The surface this binder covers spans helices and the loops beside them, with a greasy middle of aliphatic and aromatic side chains and charged groups around it. It belongs to the target, a homing endonuclease LAGLIDADG domain-containing protein from Bacteria, and the sequence below may be only one domain of it. Everything reported here is computational: the structures are predicted, and each effect on binding is a computed estimate, not an experimental measurement.

Target sequence: MGIEIGSKIRNQVKVPDWIEDNLGYKKKCIRGLFDTDGCFYIDKHLIRGKVYRNAGMNFTNRSIPLLMFFKSVLTEIGFAPIQTSKYCVVLRKWSDIVRYFGEIGSSNSKHLNKFRAYATDRKGVREVK

The binder is a 74-residue minibinder built from three helices.

Starting binder sequence: QSEAEKLKDQYMSFFLGFFLYAKANGGESGEEILKKLKELAEKILKKLPEEERKKFKKMADELIDKAEKYLKSQ

Computed backbone of the complex, before any changes:
Amino acid sequence: MGIEIGSKIRNQVKVPDWIEDNLGYKKKCIRGLFDTDGCFYIDKHLIRGKVYRNAGMNFTNRSIPLLMFFKSVLTEIGFAPIQTSKYCVVLRKWSDIVRYFGEIGSSNSKHLNKFRAYATDRKGVREVK
Amino acid sequence: QSEAEKLKDQYMSFFLGFFLYAKANGGESGEEILKKLKELAEKILKKLPEEERKKFKKMADELIDKAEKYLKSQ
């Protein structure tokens, strides 16, 4: 009967050379990876009695080669990604996040809606004080 | 950017990201993944104005060919 449902096995996929050798493909690839398995999130921080709401973008994947590919492509094109854990790469600098959505883009409406809402809300909050 | 160019960008990014993601997460064979990507390309071709179909199909066929060659080299 051999039934495999919802496999937890992780393959250590090597990115093909035909992608690695083409910057345009690399950009489209990380767009697709983030759209599929990334997260746009809002962190709250309390610093000296003030609440700060900061956006972040993460890509979490148990394939180390794929995770490193994501980080290396972002680094190659001038972003400052941070690896925050074994399986997680984050983009935290707001100027980088804005640049990502402008240059790499997204086809994931959940990511886009969160980004746009935060960007609008951030402008109002930042300018009040 | 025209609607046709948006669909091309969406397909290319989805193809490249999904192919690697699915391989990494072990759900389906490479052949099954490519079958789904070919089917998606056909659906998009039907949405495109006739004058844009040739360019889209050329791009999709090139990606599919590269992926097929990669799977054979595994």

Helix 1 of the binder supplies most of the starting contacts. Its D9 forms a salt bridge with target K28, and M12 and S13 also pack near K28. Further along, L16 sits among target W18, I19, Y25 and C29, L20 reaches V15, C29 and L66, and Y21 lies against T36 and D37. Helix 3 adds L63, K66 and Y70, which meet the target around Y25, W18 and P16. This design is the first template, and each mutant is compared with whichever template is current.

Flagging Y to W at position 70, late in helix 3 — probably tighter than the template, by calculation. Y70 hydrogen-bonds to the backbone of target K14 and packs against P16. W70 gives up that hydrogen bond and packs against V13, P16 and W18 instead. The larger aromatic surface probably suits this mostly nonpolar patch. Elsewhere, binder L20 gains contact with I19. W70 is carried forward into the template.

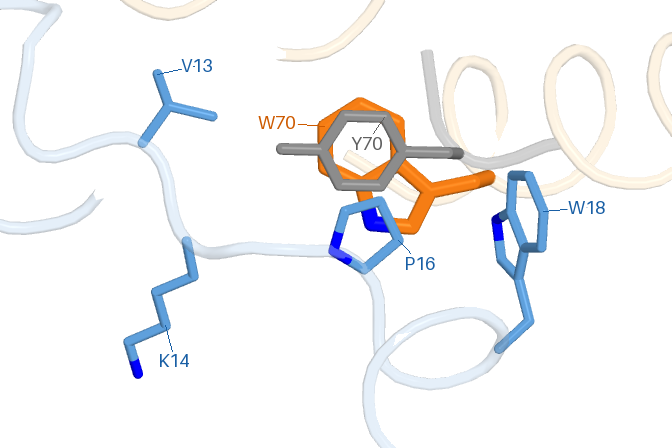
Close-up of Y to W at position 70, with the old side chain in gray, the new one in orange and target residues V13, K14, P16 and W18 in blue. Only one of the repeated predictions is pictured each time, with dashes for its possible hydrogen bonds; the text goes by what most predictions agree on, which may be fewer bonds.

It seems that the mutant with Q to I at position 10, G to F at 17, L to I at 20 and N to A at 25 binds the target much less strongly than the template, as predicted. All four swaps are on helix 1. In the template, Q10 packs against S107, L20 sits among V15, P16, I19, C29 and L66, G17 lightly meets C29, G32 and L33, and N25 grazes N61. The mutant's modelled placement is too uncertain for its new contacts to be read. A bulky F in place of G17 may crowd the surface, but the four effects can't be separated. The template stays as it is.

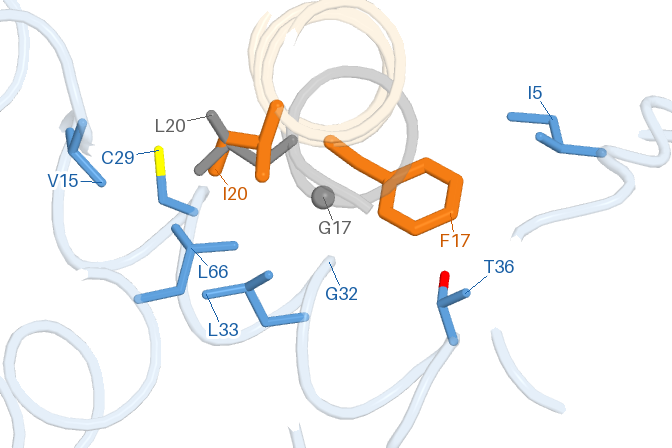
Close-up of L to I at position 20 and G to F at position 17, with target residues I5, V15, C29, G32, L33, T36 and L66.

Basically, G to E at position 27, in the loop after helix 1, pushes predicted binding nowhere. G27 only brushes target G6, and E27 finds no lasting partner. The backbone of binder K23 gains a hydrogen bond to N11, while L20 loses I19 and C29. With so little contact at position 27 to begin with, the swap probably has little to disturb directly. G27 stays in the template.

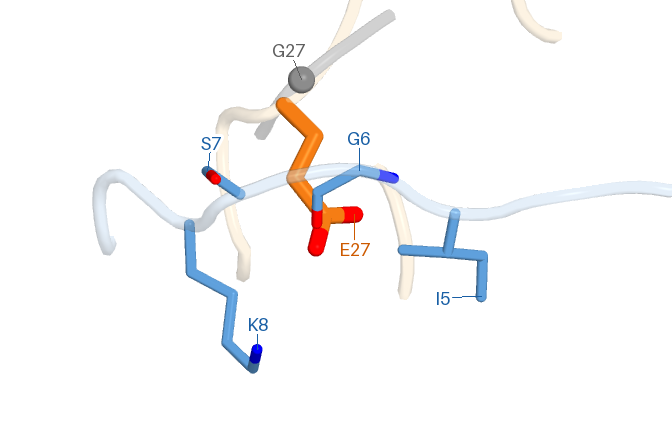
Close-up of G to E at position 27, with target residues I5, G6, S7 and K8.

So here's the deal with the mutant carrying L to V at position 16, G to D at 17, L to I at 20 and N to T at 25: it is predicted to bind the target much worse. L16 and L20 hold the greasy middle of helix 1's contact, with L16 touching W18, I19, Y25 and C29. G17 and N25 make only light contacts. Once again the model offers no placement worth trusting, so the replacements' contacts stay unknown. The charge on D17 may sit badly beside this nonpolar region, though nothing here isolates it. None of the four swaps is kept.

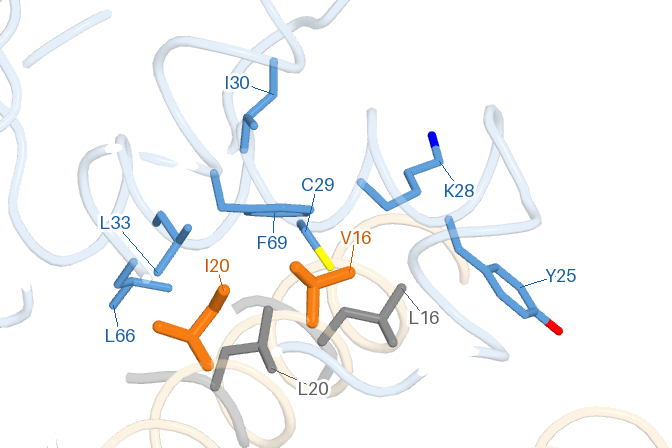
Close-up of L to I at position 20 and L to V at position 16, laid onto the earlier design's pose, with target residues Y25, K28, C29, I30, L33, L66 and F69.

Flagging Q to I at position 10, L to K at 20, E to H at 62 and K to Q at 66 — probably much looser than the template, on the computed evidence. The first two are on helix 1 and the others on helix 3, where K66 packs against W18 and Y25 and E62 barely meets Y25. No reliable arrangement emerges for the mutant. A charged K at position 20 is a poor match for the nonpolar side chains around L20, which may be part of the trouble. The set is dropped whole, and its shares can't be divided.

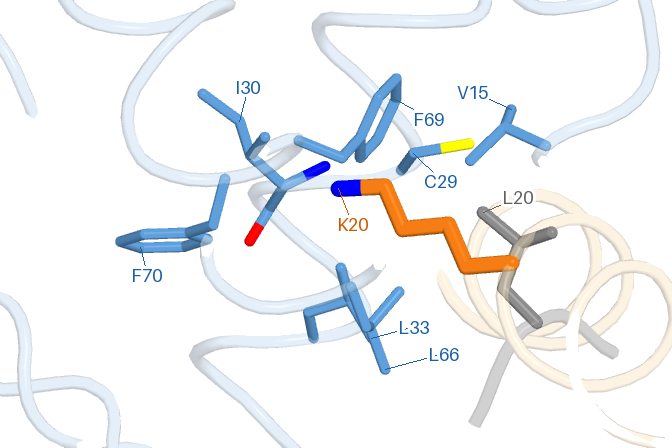
Close-up of L to K at position 20, laid onto the earlier design's pose, with target residues V15, C29, I30, L33, L66, F69 and F70.

It seems that the F to L mutant at position 15 of helix 1 binds the target much less strongly than the template, in the prediction. Neither F15 nor L15 has a steady target contact. The one listed loss is elsewhere, where K66 no longer packs against Y25. That seems too small to account for such a large drop, so the contacts leave this result unexplained. F15 stays.

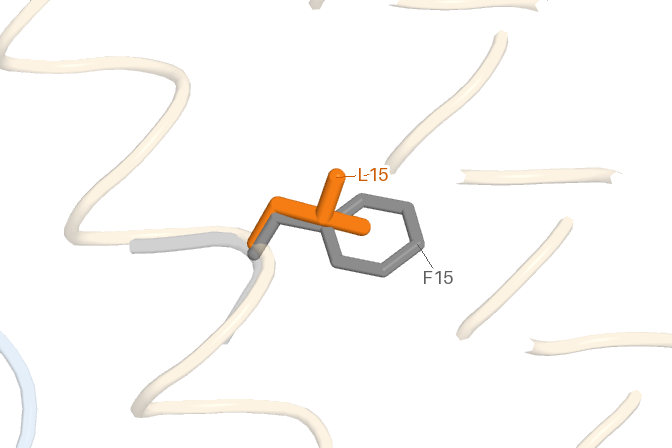
Close-up of F to L at position 15, where no target residue is close enough to be drawn.

Basically, S to G at position 13 pushes predicted binding downward. S13 faces the target from helix 1 and packs against K28 and R31. G13 merely grazes K28 and G32. Glycine has no side chain to fill the space, which probably explains the thinner contact. The template keeps S13.

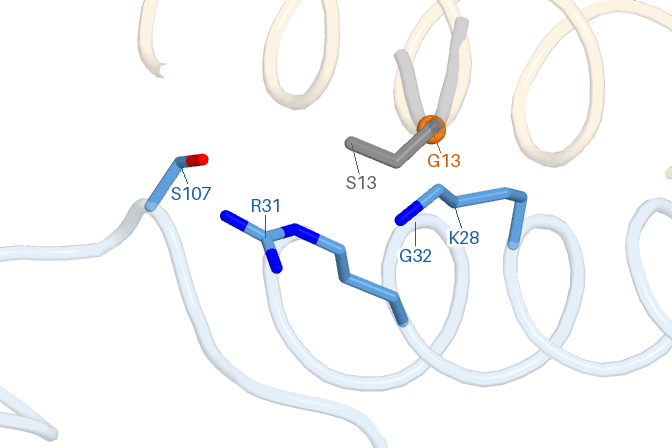
Close-up of S to G at position 13, with target residues K28, R31, G32 and S107.

So here's the deal with the mutant that combines F to W at position 19, L to I at 20, A to M at 24 and L to K at 63: it is expected to bind the target much worse. F19 has no steady target contact in this template, A24 packs against L66, and L63, on helix 3, packs against Y25. The mutant's pose is again too doubtful to say what the new side chains touch. Replacing greasy L63 with charged K may weaken the meeting with Y25, but three other swaps come with it. The template is unchanged.

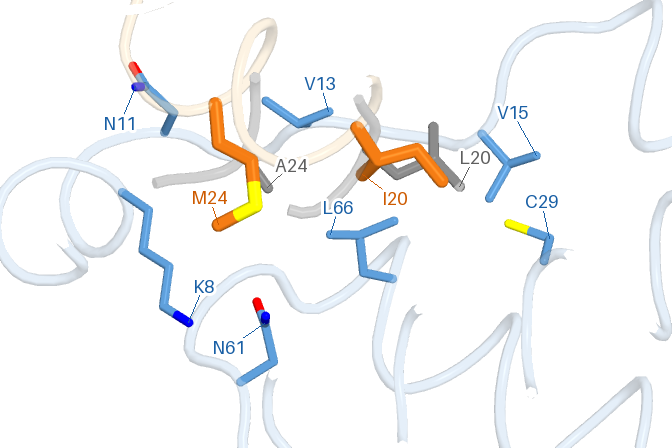
Close-up of L to I at position 20 and A to M at position 24, with target residues K8, N11, V13, V15, C29, N61 and L66.

Flagging D to Q at position 9, N to M at 25, E to N at 62 and A to W at 67 — probably much looser than the template, according to the model. Here the contacts can be read. Q9 only grazes K28, where D9 had a salt bridge, and losing that charge pairing is a likely cost. M25 trades a faint touch on N61 for one on R10, and N62 loses its light contact with Y25. W67 does gain P16, W18 and I19, but L20 loses I19 and L63 loses Y25. More contact at one position doesn't rescue the set, and all four swaps are left behind.

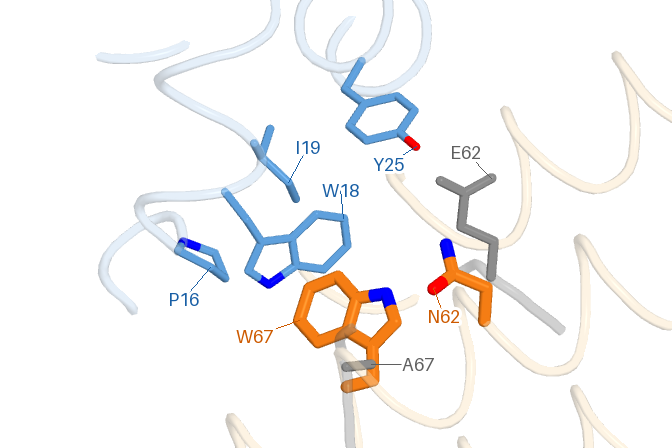
Close-up of A to W at position 67 and E to N at position 62, with target residues P16, W18, I19 and Y25.

It seems that the mutant with Q to E at position 10, S to I at 13, L to Y at 16 and L to E at 63 binds the target much less strongly than the template, by prediction. The originals pack against S107 (Q10), K28 and R31 (S13), the W18, I19, Y25 and C29 group (L16), and Y25 (L63). The replacements have no dependable modelled position. Larger side chains at 13 and 16 may not fit the space, but the combination hides each one's share. The template holds.

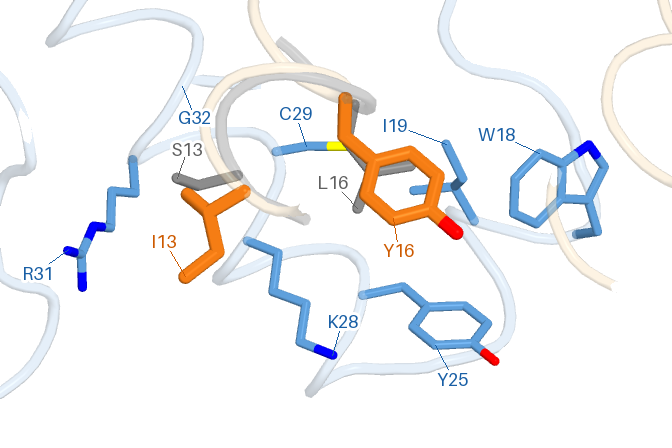
Close-up of L to Y at position 16 and S to I at position 13, with target residues W18, I19, Y25, K28, C29, R31 and G32.

Basically, Y to K at position 21 pushes predicted binding upward. On helix 1, Y21 packs against target D37. K21 keeps that contact and adds a salt bridge with D37 and a hydrogen bond to T36. Opposite charges probably make K the better partner for this acidic spot. Binder L20 also gains F69. K21 joins W70 in the template.

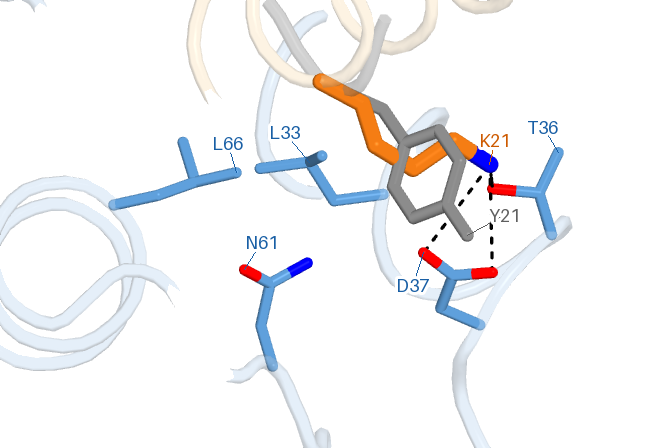
Close-up of Y to K at position 21, with target residues L33, T36, D37, N61 and L66.

So here's the deal with the L to H mutant at position 16: it is predicted to bind the target much worse. In the template L16 packs against W18, I19, Y25 and C29. H16 yields no pose that can be trusted, so its contacts can't be described. A more polar ring is probably a poor replacement for a greasy side chain here, and this time no other swap shares the blame. L16 remains.

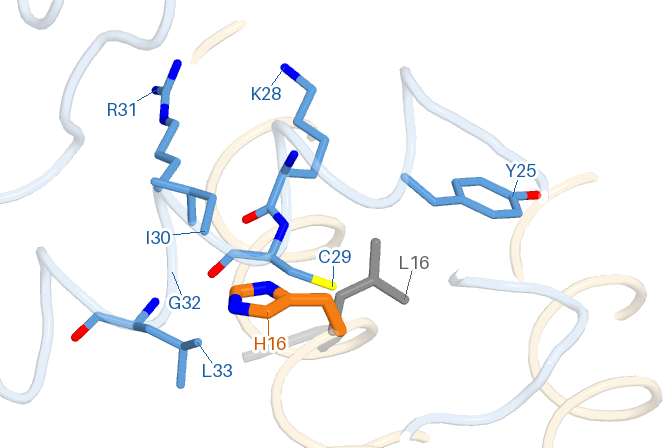
Close-up of L to H at position 16, laid onto the earlier design's pose, with target residues Y25, K28, C29, I30, R31, G32 and L33.

Flagging K to S at position 46 — probably indistinguishable from the template, as computed. This residue is on helix 2 and has no steady target contact either as K or as S. Its distance from the interface probably explains why losing a charge matters so little. The template keeps K46.

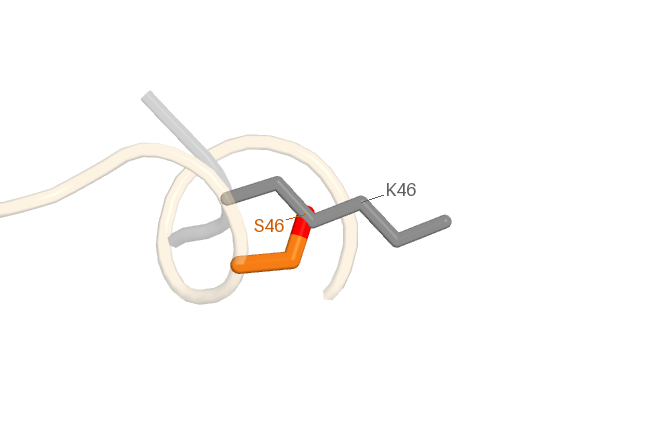
Close-up of K to S at position 46, where no target residue is close enough to be drawn.

It seems that the mutant with Q to T at position 10, A to V at 24, G to R at 26 and W to M at 70 binds the target much less strongly than the template, on prediction. Several local contacts actually hold or grow. T10 still packs against S107 and adds a hydrogen bond to it, V24 touches P65 as well as L66, and M70 keeps P16 and W18. R26, like G26, has no steady contact. The losses are elsewhere, with L20 leaving I19 and both L63 and K66 leaving Y25. M70 lacks W70's aromatic ring, which may matter beside W18, but the set can't be untangled. It is not carried forward.

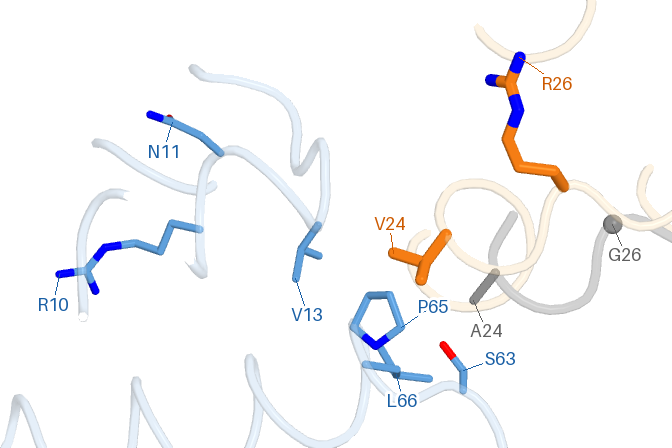
Close-up of A to V at position 24 and G to R at position 26, with target residues R10, N11, V13, S63, P65 and L66.

Basically, L to I at position 20 pushes predicted binding far downward, and here the swap stands alone. L20 packs against V15, I19, C29, L66 and F69. I20 keeps I19 and L66 and picks up P16, but loses V15, C29 and F69. Both side chains are nonpolar and equal in size, so the difference probably lies in their shape. F19 gains P16 and K66 loses Y25. L20 stays.

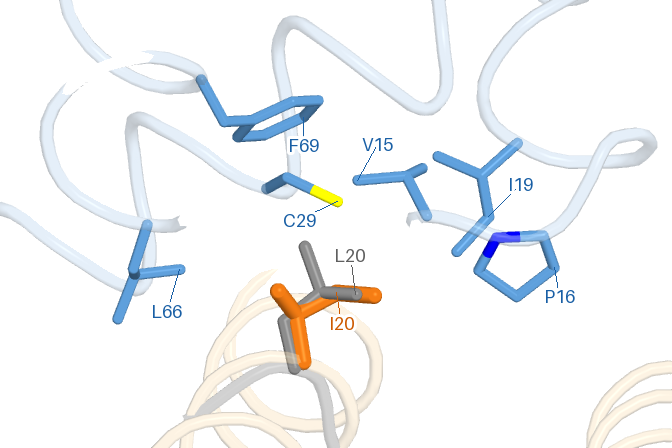
Close-up of L to I at position 20, with target residues V15, P16, I19, C29, L66 and F69.

So here's the deal with the mutant bearing L to R at position 7, K to I at 23, M to I at 59 and A to I at 67: it is predicted to bind the target better. I23 packs against P16, where K23 barely reached V13, and I67 packs firmly against W18, which A67 only grazed. Added nonpolar surface at these two positions probably helps. R7 and I59, like the residues they replace, have no steady target contact. The whole pose also shifts: S13 gains a hydrogen bond to the backbone of K28, F14 meets T36 and F19 meets P16, while L16 gives up W18, I19 and Y25. Credit belongs to the group, and all four swaps enter the template.

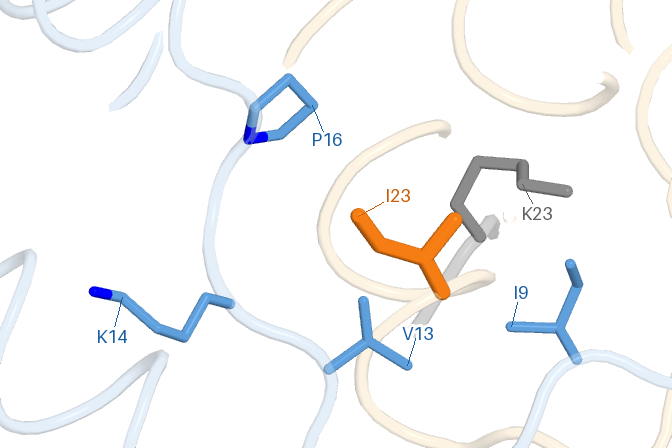
Close-up of K to I at position 23, with target residues I9, V13, K14 and P16.

Flagging A to L at position 24, G to A at 27, E to P at 28 and I to S at 33 — probably looser than the template, in the model's estimate. A24 packs against L66 and shares a backbone hydrogen bond with Q12. L24 spreads over V13, K14, P65 and L66, and its backbone bonds to S63 instead. G27 and E28 each lose a backbone hydrogen bond with I9, and S33 loses a light touch on I9. The pose shifts too, costing L20 its contact with L33, S29 its contact with G6 and E31 its contact with I5. Losing the loop's backbone bonds probably outweighs L24's wider reach, though the swaps aren't tested apart. None is retained.

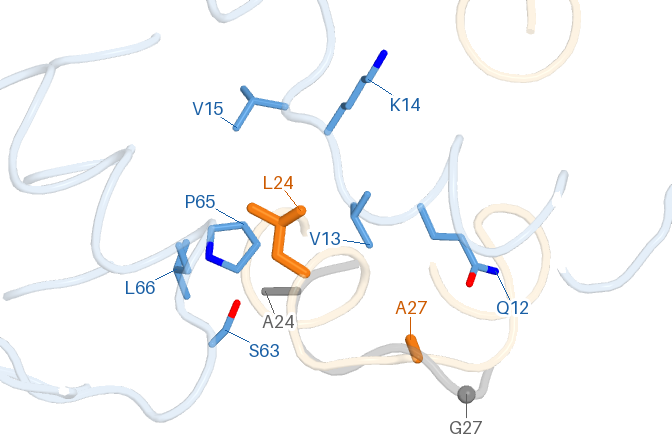
Close-up of A to L at position 24 and G to A at position 27, with target residues Q12, V13, K14, V15, S63, P65 and L66.

It seems that the K to E mutant at position 6, early in helix 1, binds the target about as strongly as the template, by calculation. K6 barely meets R31, whereas E6 forms a salt bridge with it. Opposite charges make that pairing sensible, yet the contacts don't show why it brings no predicted gain. K6 stays.

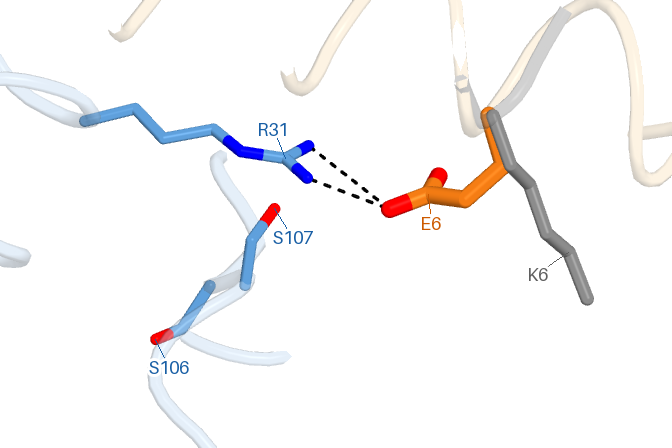
Close-up of K to E at position 6, with target residues R31, S106 and S107.

Basically, L to I at position 45 pushes predicted binding nowhere. The residue is on helix 2, and neither version has a steady target contact. A swap between two nonpolar side chains away from the interface probably has little to change. The template keeps L45.

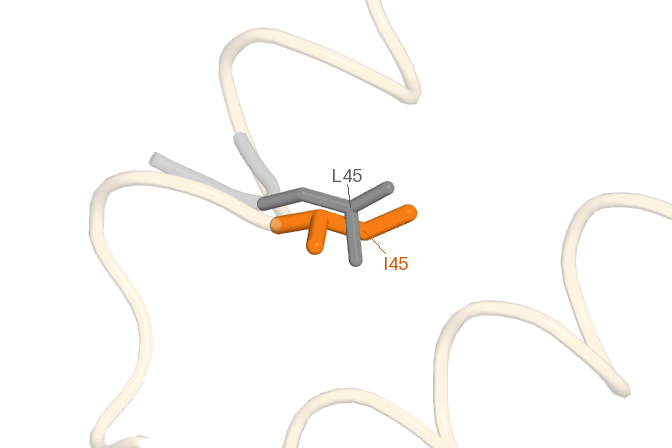
Close-up of L to I at position 45, where no target residue is close enough to be drawn.

The best design is therefore the template that carries R7, K21, I23, I59, I67 and W70 together. It is predicted to bind far more strongly than the starting design, and its modelled interface is a confident one.

Final binder sequence: QSEAEKRKDQYMSFFLGFFLKAIANGGESGEEILKKLKELAEKILKKLPEEERKKFKKIADELIDKIEKWLKSQ

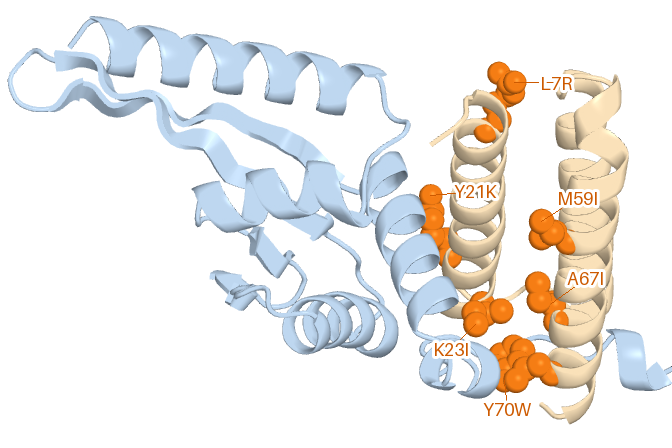
The whole final complex, with the target in pale blue, the binder in pale orange and the side chains that differ from the start as orange spheres.

What the predictions favor on this target is a greasy centre with well-placed polar contacts around it. Position 20 of the binder carries much of that centre and wants leucine, which in the final model packs against V15, C29, L33, L66 and F69. Even isoleucine is costly there when tested alone. Position 16 also favors leucine over histidine, although its contacts shrink to C29 in the final pose.

At the edge near W18, P16 and V13, tryptophan at position 70 is favored over tyrosine. Isoleucine at 23 and 67 looks helpful, but those swaps arrived together with two others. At position 21, a positive side chain suits D37 and T36. Serine at 13 is better than glycine beside K28 and R31, and D9 is worth keeping for its salt bridge with K28, though its loss was only tested in company.

The predictions also advise against changing F15, even though it touches nothing on the target. Treat G17, Q10, L63 and the backbone bonds of the loop at 27 and 28 with care, since changes there appear only in weaker combinations, apart from the neutral G to E at 27. Finally, a new contact is no guarantee of a gain: the salt bridge from E6 to R31 adds nothing in the prediction, and the broader contact of W67 comes within a much weaker set.